User: The target is an XRE family transcriptional regulator from Clostridium.

Target sequence: MGLNKFALKNLMDERFNSSYTKLSRAIGVDVAHVYRVLAKNNTPGIKFFNGIIKWCTDNQLDYREYIFLPKPLTVVNKIAKV

Starting binder: MNLEEAKEEIERILKEGRPISDEEVDEFEDVVLKNIASEEHLDEFDRQLGNRDKFSSPSDKLRGLLEFIEKIQ

Predicted complex (target, then binder):
């Protein structure tokens, strides 16, 4: 599971007045962690991903705009003949 | 805005004694965050300012921000 940092930075600029503090409050994550993830390229913790999913759900948005799911390598090569 | 300008503005606001909003505190917090150059200082920021339950009011947090700026200058 990975973060689309570009999309999330755009979200912050478009809906949160470019404020790490406002974004952190919206997704329920410590502002220092949000800053480290977006400005310092640190790896997000599980609370960060859960906060994005909840915020998207609450706003009727698709969290897959901001979160990269693992590619199901077996989907293409494991086509059921039946 | 830089840390020196933020420090001066915080001191002015606290001296006035007027009501302080969460949005004003958020704006100063963002300024301080953007001006932290070292991981050591960011760890200290998180330790001193990251626990929202530590501060009983917006003015208490604004005083915490001021103390933090003075510490890292």
């Amino acid at each position: 599971m990975g973060l689309n940092k570009f999309a999330l930075k755009n979200l912050m600029d478009e809906r949160f007045n470019s404020s790490y503090t406002k974004l952190s409050r919206a997704i329920g994550v410590d502002v220092a962690h949000v800053y480290r993830v977006l400005a310092k390229n640190n790896t997000p913790g599980i609370k960060f991903f859960n906060g994005i999913i909840k915020w998207c759900t609450d706003n009727q948005l698709d969290y897959r705009e901001y979160i990269f799911l693992p590619k199901p390598l077996t989907v293409v090569n494991k086509i059921a003949k039946v | 805005m830089n840390l020196e300008e933020a420090k001066e503005e915080i001191e002015r606001i606290l001296k006035e004694g007027r009501p302080i909003s969460d949005e004003e505190v958020d704006e100063f917090e963002d300024v301080v965050l953007k001006n932290i150059a070292s991981e050591e200082h960011l760890d200290e920021f998180d330790r001193q300012l990251g626990n929202r339950d530590k501060f009983s009011s917006p003015s208490d947090k604004l005083r915490g921000l001021l103390e933090f700026i003075e510490k890292i200058q």

All structures and binding outcomes here are computational predictions, and none has been measured.

In the first step, do Asp30 to Glu and Ser56 to Lys together make the binder stick better?

Model: No, they make predicted binding worse. The binder's Asp30, on helix 2, hydrogen bonds to the target's Ser19 and Thr21 and to the backbone of Tyr20 and Thr21. Ser56 lies in a binder loop with no lasting target contact. The variant cannot be placed reliably, and this step alone cannot separate the edits. The starting binder remains the parent sequence.

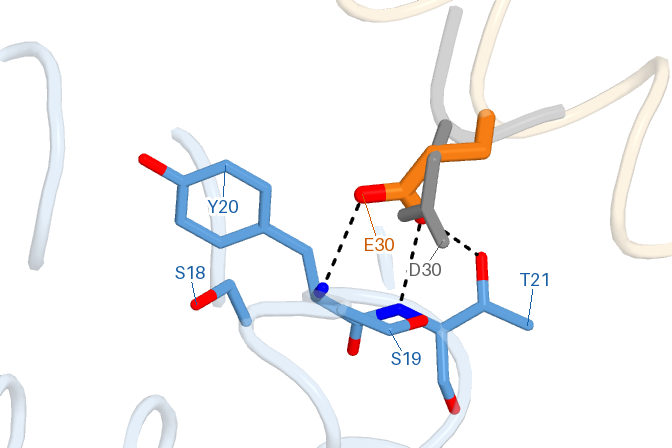
Asp30 to Glu, with the old side chain in gray, the new one in orange, and target Ser18, Ser19, Tyr20 and Thr21 in blue. Each close-up shows one of several predicted models, with close polar atoms joined by dashes; the text follows the consensus of the predictions, so the two can differ.

User: Does Asp30 to Glu alone improve or worsen binding?

Model: It worsens predicted binding, again leaving the pose uncertain. Glutamate keeps the charge but adds a methylene, which probably pushes the carboxylate out of position for those hydrogen bonds. Asp30 stays.

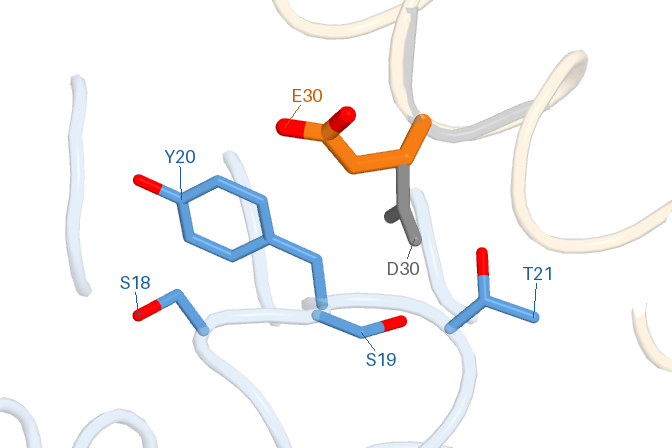
Asp30 to Glu, overlaid on the parent's pose beside target Ser18, Ser19, Tyr20 and Thr21.

User: Does a variant with Asp26 to Thr and Lys34 to Gln retain, exceed or fall short of the parent sequence's binding?

Model: It is predicted to exceed it. On binder helix 2, Asp26 rests against target Thr21 and forms a salt bridge with Arg25. Threonine hydrogen bonds to Arg25 instead and touches both Thr21 and Lys22. Gln34 lies against target Tyr20, as the lysine does.

Elsewhere, binder Glu29 gains a salt bridge to target Arg25, binder Glu39 gains one to target Lys40, and binder Asp46 settles against the target's Asp30. The benefit may be spread across these contacts, and neither edit can be credited alone. Both enter the parent sequence.

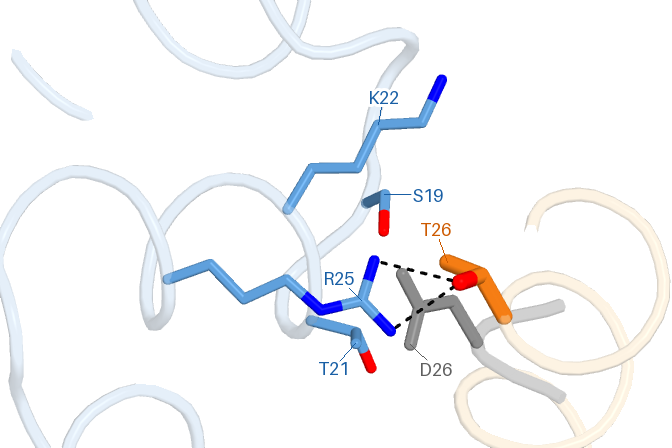
Asp26 to Thr, with target Ser19, Thr21, Lys22 and Arg25.

User: Does Glu39 to Tyr make the binder stick better?

Model: No, computed binding is far worse. Glu39, on binder helix 3, forms salt bridges with target Arg36 and Lys40. With tyrosine, no dependable pose emerges, plausibly because a bulky neutral ring cannot balance those positive charges. The edit is dropped.

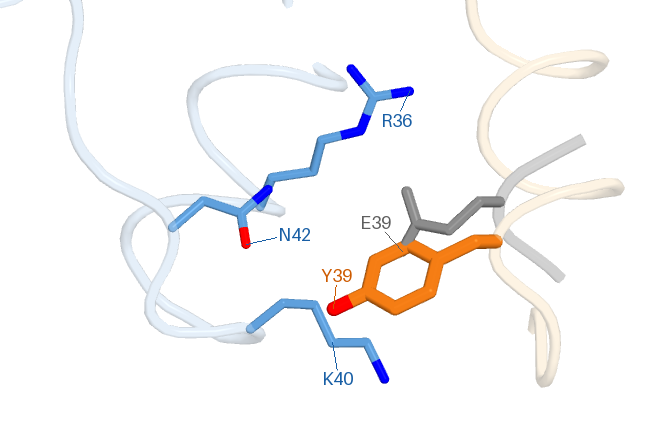
Glu39 to Tyr, with target Arg36, Lys40 and Asn42.

User: Can you tell me whether Asp30 to Ile improves or worsens binding?

Model: It greatly worsens modelled binding, and the binder's placement becomes uncertain. Isoleucine's side chain cannot accept hydrogen bonds, so it would probably leave the hydroxyl and backbone groups around target Ser19, Tyr20 and Thr21 without their partner. The aspartate is kept.

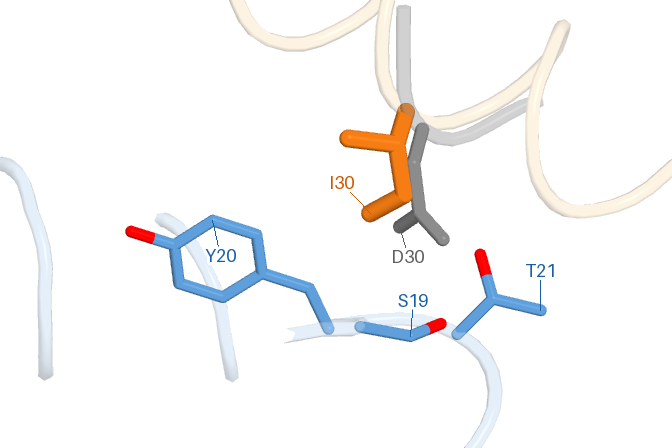
Asp30 to Ile, overlaid on the parent's pose beside target Ser19, Tyr20 and Thr21.

User: How does Gln34 to Ile compare with the parent sequence?

Model: Its predicted binding exceeds the parent's. Both side chains sit against target Tyr20, so the partner is unchanged. A branched hydrocarbon likely suits that aromatic ring better than a polar amide does, and costs less to take out of water. Ile34 is carried forward.

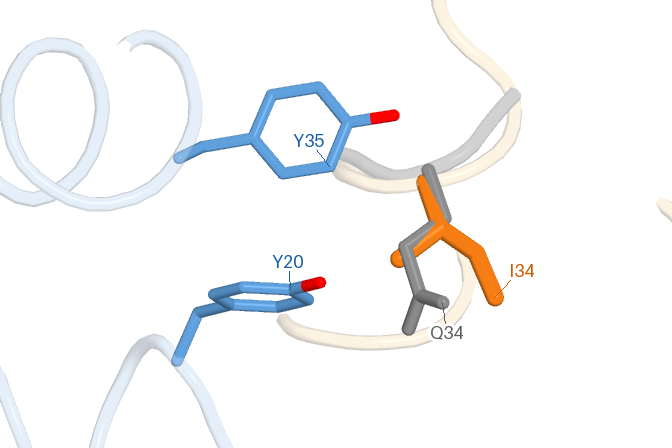
Gln34 to Ile, with target Tyr20 and Tyr35.

User: Do Asp43 to Glu and Arg52 to Trp together strengthen binding?

Model: No, binding is expected to be much weaker. On binder helix 3, Glu43 keeps the aspartate's salt bridge with target Arg36. Arg52, in a binder loop, sits near the like-charged target Arg25, whereas tryptophan finds no consistent contact.

The surroundings shift too. Binder Glu39 loses its salt bridge to target Lys40 and a backbone hydrogen bond to Arg36. Binder Leu49 meets target Val31 and binder Asp53 pairs with target Arg25, but binder Lys61 brings another positive charge near that arginine. The losses at Glu39 may matter, though neither edit can be blamed alone. Both are dropped.

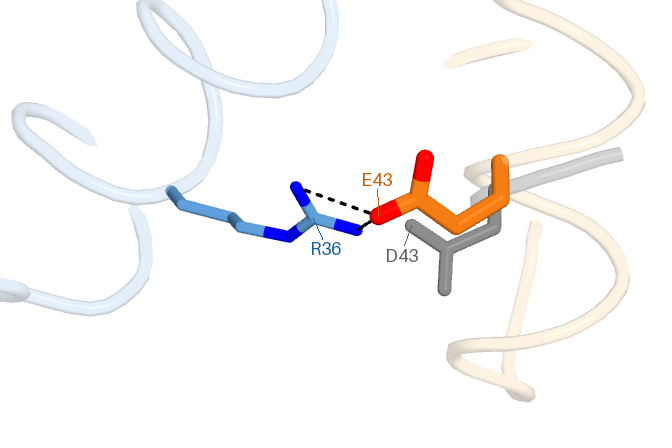
Asp43 to Glu, with target Arg36.

User: Does Asp43 to Asn improve or worsen binding?

Model: It worsens predicted binding. The salt bridge with target Arg36 becomes a hydrogen bond, and binder Glu39 loses its backbone hydrogen bond to the same arginine. Asparagine is close to aspartate in size, which suggests that the charge itself matters. Asp43 stays.

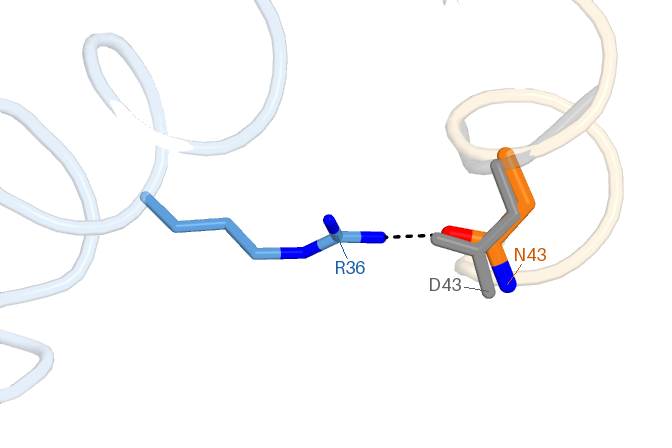
Asp43 to Asn, with target Arg36.

User: Does Leu42 to Phe retain, exceed or fall short of the parent sequence's binding?

Model: It falls far short in the predictions. Leu42, on binder helix 3, nestles against target Ala32, Tyr35 and Arg36. The phenylalanine variant has no reliable pose. Its larger, rigid ring may not fit that space despite being hydrophobic, and leucine is kept.

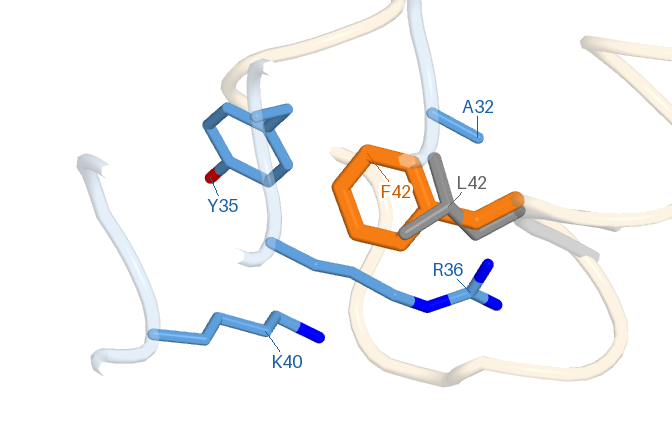
Leu42 to Phe, overlaid on the parent's pose beside target Ala32, Tyr35, Arg36 and Lys40.

User: Does Asp46 to Gln make the binder stick better?

Model: Yes, it improves predicted binding. Asp46, on binder helix 3, touches target Asp30 and Ala32 and hydrogen bonds to the backbone of Val31 and Ala32, but its negative charge lies close to that of the target's Asp30. Glutamine keeps the packing and backbone bonds and adds a hydrogen bond to that aspartate. Trading repulsion for a hydrogen bond likely explains the gain. Gln46 joins the parent sequence.

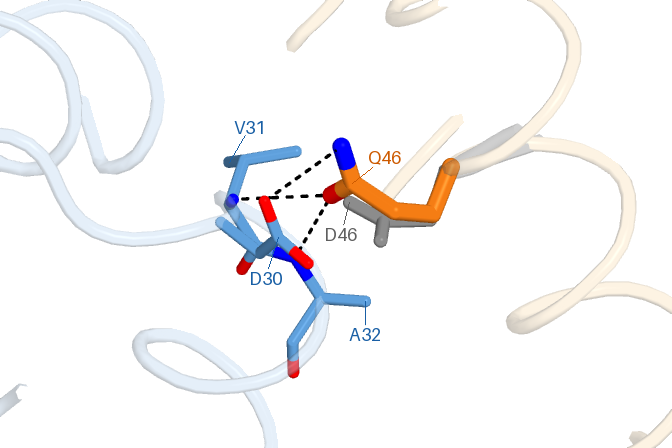
Asp46 to Gln, with target Asp30, Val31 and Ala32.

User: Do Thr26 to Glu and Gln46 to Arg together improve or worsen binding?

Model: They sharply worsen computed binding. In the parent, Thr26 engages target Thr21, Lys22 and Arg25, while Gln46 engages target Asp30, Val31 and Ala32. Both new charges look complementary to their neighbors, yet the variant cannot be placed with confidence. The longer side chains may disrupt a close fit, but their effects cannot be separated. Neither is kept.

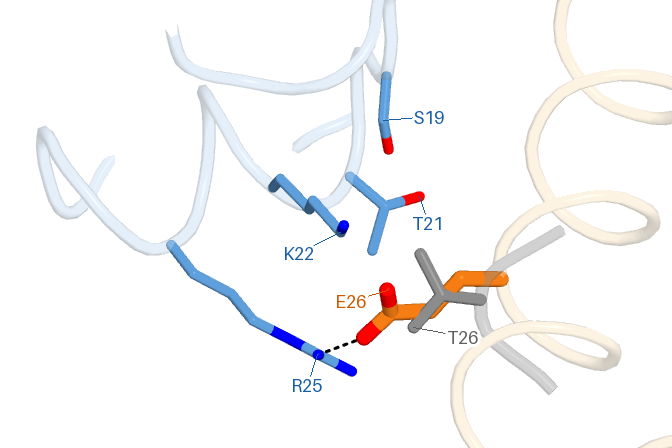
Thr26 to Glu, with target Ser19, Thr21, Lys22 and Arg25.

User: Where does Glu39 to Met stand against the parent sequence?

Model: Its modelled binding falls far short, with no trustworthy pose. Methionine is flexible and much nearer to glutamate in shape than tyrosine is, so the likely problem is the missing charge opposite target Arg36 and Lys40. Glu39 stays.

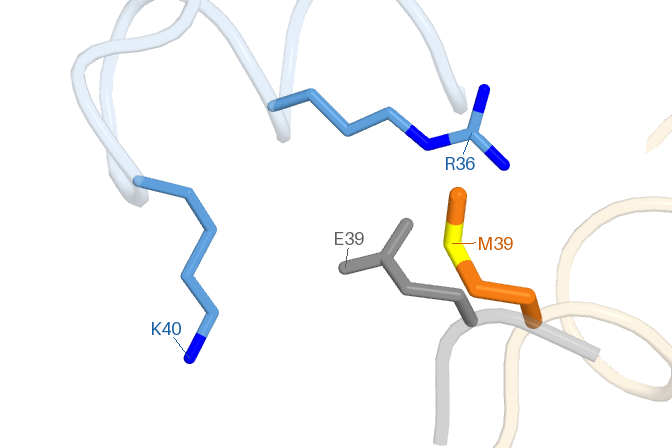
Glu39 to Met, with target Arg36 and Lys40.

User: Does Asp43 to Gln help the binder hold the target?

Model: No, predicted binding is far worse. Where aspartate forms a salt bridge with target Arg36, glutamine only grazes it. Binder Glu39 also loses its bridge to target Lys40, and binder Gln46 its hydrogen bond to target Asp30. Changing both charge and length seems to unsettle neighboring contacts along helix 3. The edit is dropped.

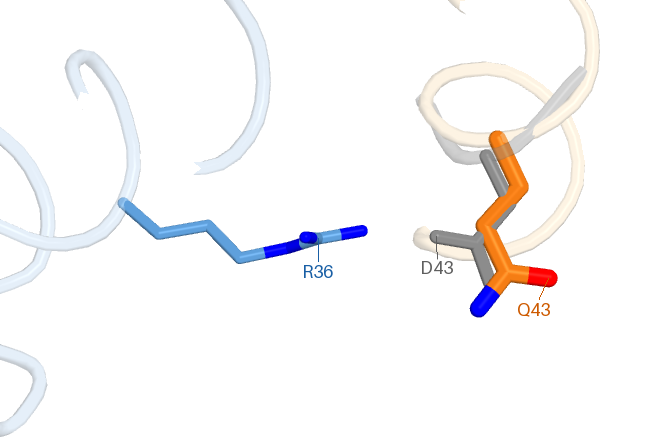
Asp43 to Gln, with target Arg36.

User: Can you tell me whether Leu42 to Glu improves or worsens binding?

Model: It is expected to worsen binding greatly. In the current parent, Leu42 lies against target Ala32 and Arg36, while the variant's pose is unresolved. Even with an arginine nearby, this spot probably needs nonpolar packing, and burying a carboxylate is costly. Leu42 stays.

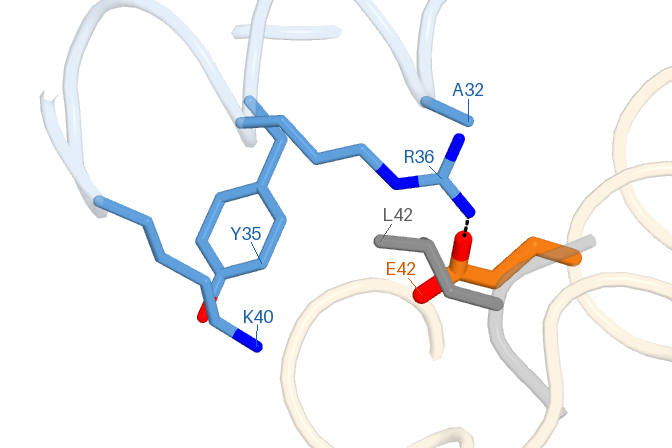
Leu42 to Glu, with target Ala32, Tyr35, Arg36 and Lys40.

User: With Glu23 to Phe and Asp30 to Trp, does binding match, exceed or fall short of the parent sequence's?

Model: It is predicted to fall far short, and no convincing pose appears. These helix 2 edits remove the carboxylate that pairs with target Lys22 and the one that bonds to target Ser19, Tyr20 and Thr21. Earlier steps suggest that losing binder Asp30 could be enough, so the effect of Phe23 is unknown. Neither edit is kept.

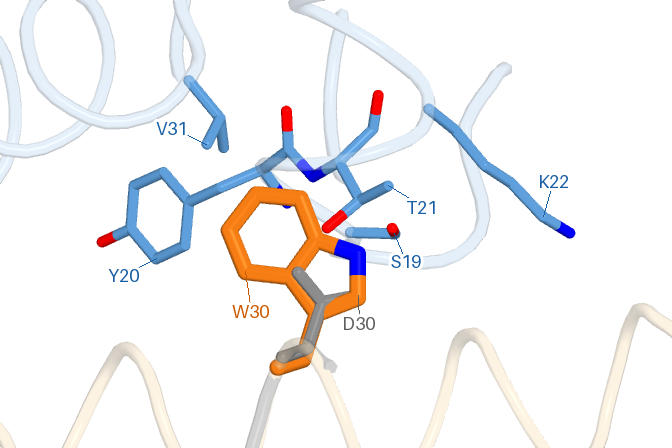
Asp30 to Trp, overlaid on the parent's pose beside target Ser19, Tyr20, Thr21, Lys22 and Val31.

User: Does Leu49 to Ile make the binder stick better?

Model: No, predicted binding stays roughly where it is. Leu49, on binder helix 3, only brushes target Val31, and isoleucine makes no persistent contact. Binder Phe45 now touches Val31, and binder Arg52 is no longer close to target Arg25. Position 49 appears peripheral enough to tolerate this swap. The parent sequence keeps leucine.

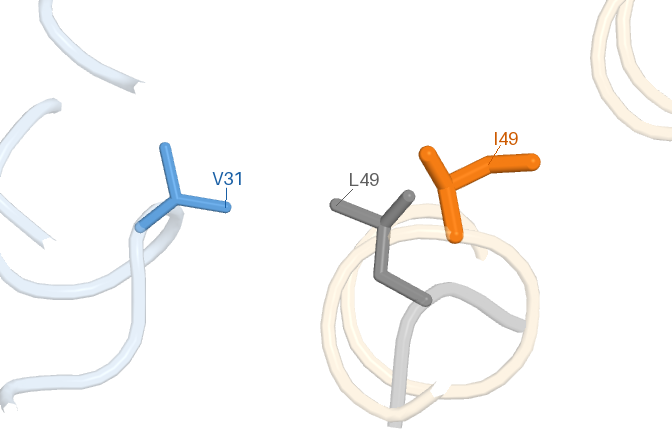
Leu49 to Ile, with target Val31.

User: Does Glu39 to Lys improve or worsen binding?

Model: It makes computed binding far worse. The salt bridges to target Arg36 and Lys40 give way to a positive charge beside Arg36, and binder Gln46 loses its hydrogen bond to target Asp30. Binder Arg52 no longer sits near target Arg25, but any relief there appears too small to offset the charge reversal. Glu39 is kept.

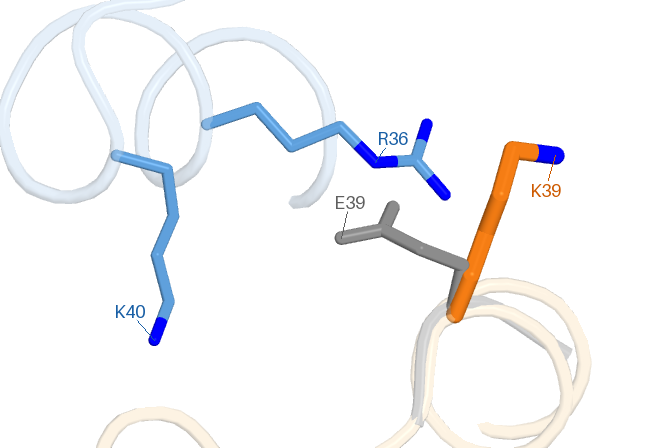
Glu39 to Lys, with target Arg36 and Lys40.

User: Does a variant with Thr26 to Glu and Gln46 to Tyr retain, exceed or fall short of the parent sequence's binding?

Model: Its predicted binding falls far short, and its placement is uncertain. Tyrosine may be too bulky to reproduce glutamine's bonds to target Asp30 and the adjoining backbone. However, Thr26 to Glu is also in the Arg46 variant, so a poor fit against target Thr21, Lys22 and Arg25 could explain both results. Neither edit is carried forward.

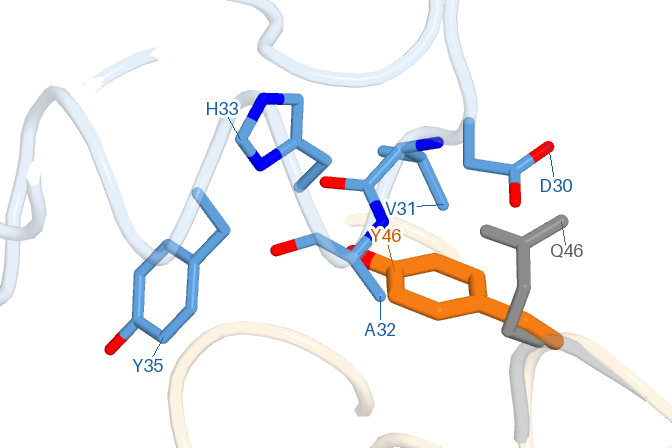
Gln46 to Tyr, overlaid on the parent's pose beside target Asp30, Val31, Ala32, His33 and Tyr35.

User: Which design is best overall?

Model: The one carrying Asp26 to Thr, Lys34 to Ile (by way of Gln) and Asp46 to Gln. Its predicted binding is far better than the starting binder's, and its interface is modelled with confidence.

Final sequence: MNLEEAKEEIERILKEGRPISDEEVTEFEDVVLINIASEEHLDEFQRQLGNRDKFSSPSDKLRGLLEFIEKIQ

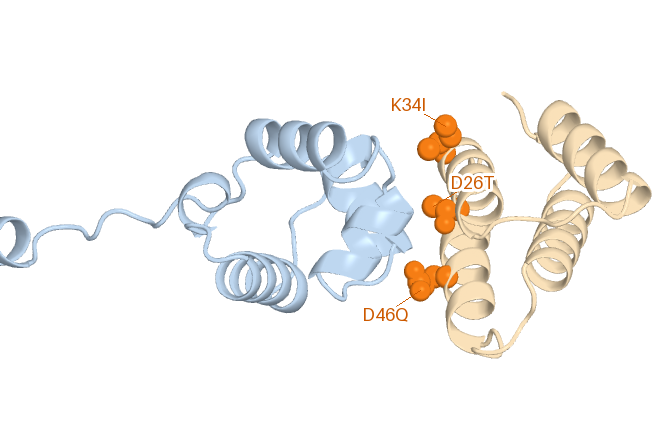
The whole final complex, with the target in pale blue, the binder in pale orange and the side chains that differ from the start as orange spheres.

User: What does this target want from a binder?

Model: On binder helix 2, the predictions favor a short carboxylate at position 30 to hydrogen bond with target Ser19, Thr21 and the nearby backbone. They also favor hydrophobic Ile34, which joins Leu33 against target Tyr20 and Tyr35 in the final design. Binder Glu23, Thr26 and Glu29 engage the patch around target Lys22 and Arg25, though no step isolates their contributions.

On helix 3, they favor acidic Glu39 facing target Arg36 and Lys40, and Asp43 facing Arg36. Position 42 suits a medium-sized aliphatic side chain, leucine, against target Ala32 and Arg36. Position 46 suits neutral glutamine, which bonds to both the target's Asp30 and the backbone beside it.

The predictions argue against lengthening binder Asp30 or making it hydrophobic, losing the negative charge at 39 or 43, placing a ring or an acid at 42, and leaving an acid at 46 next to the target's own aspartate.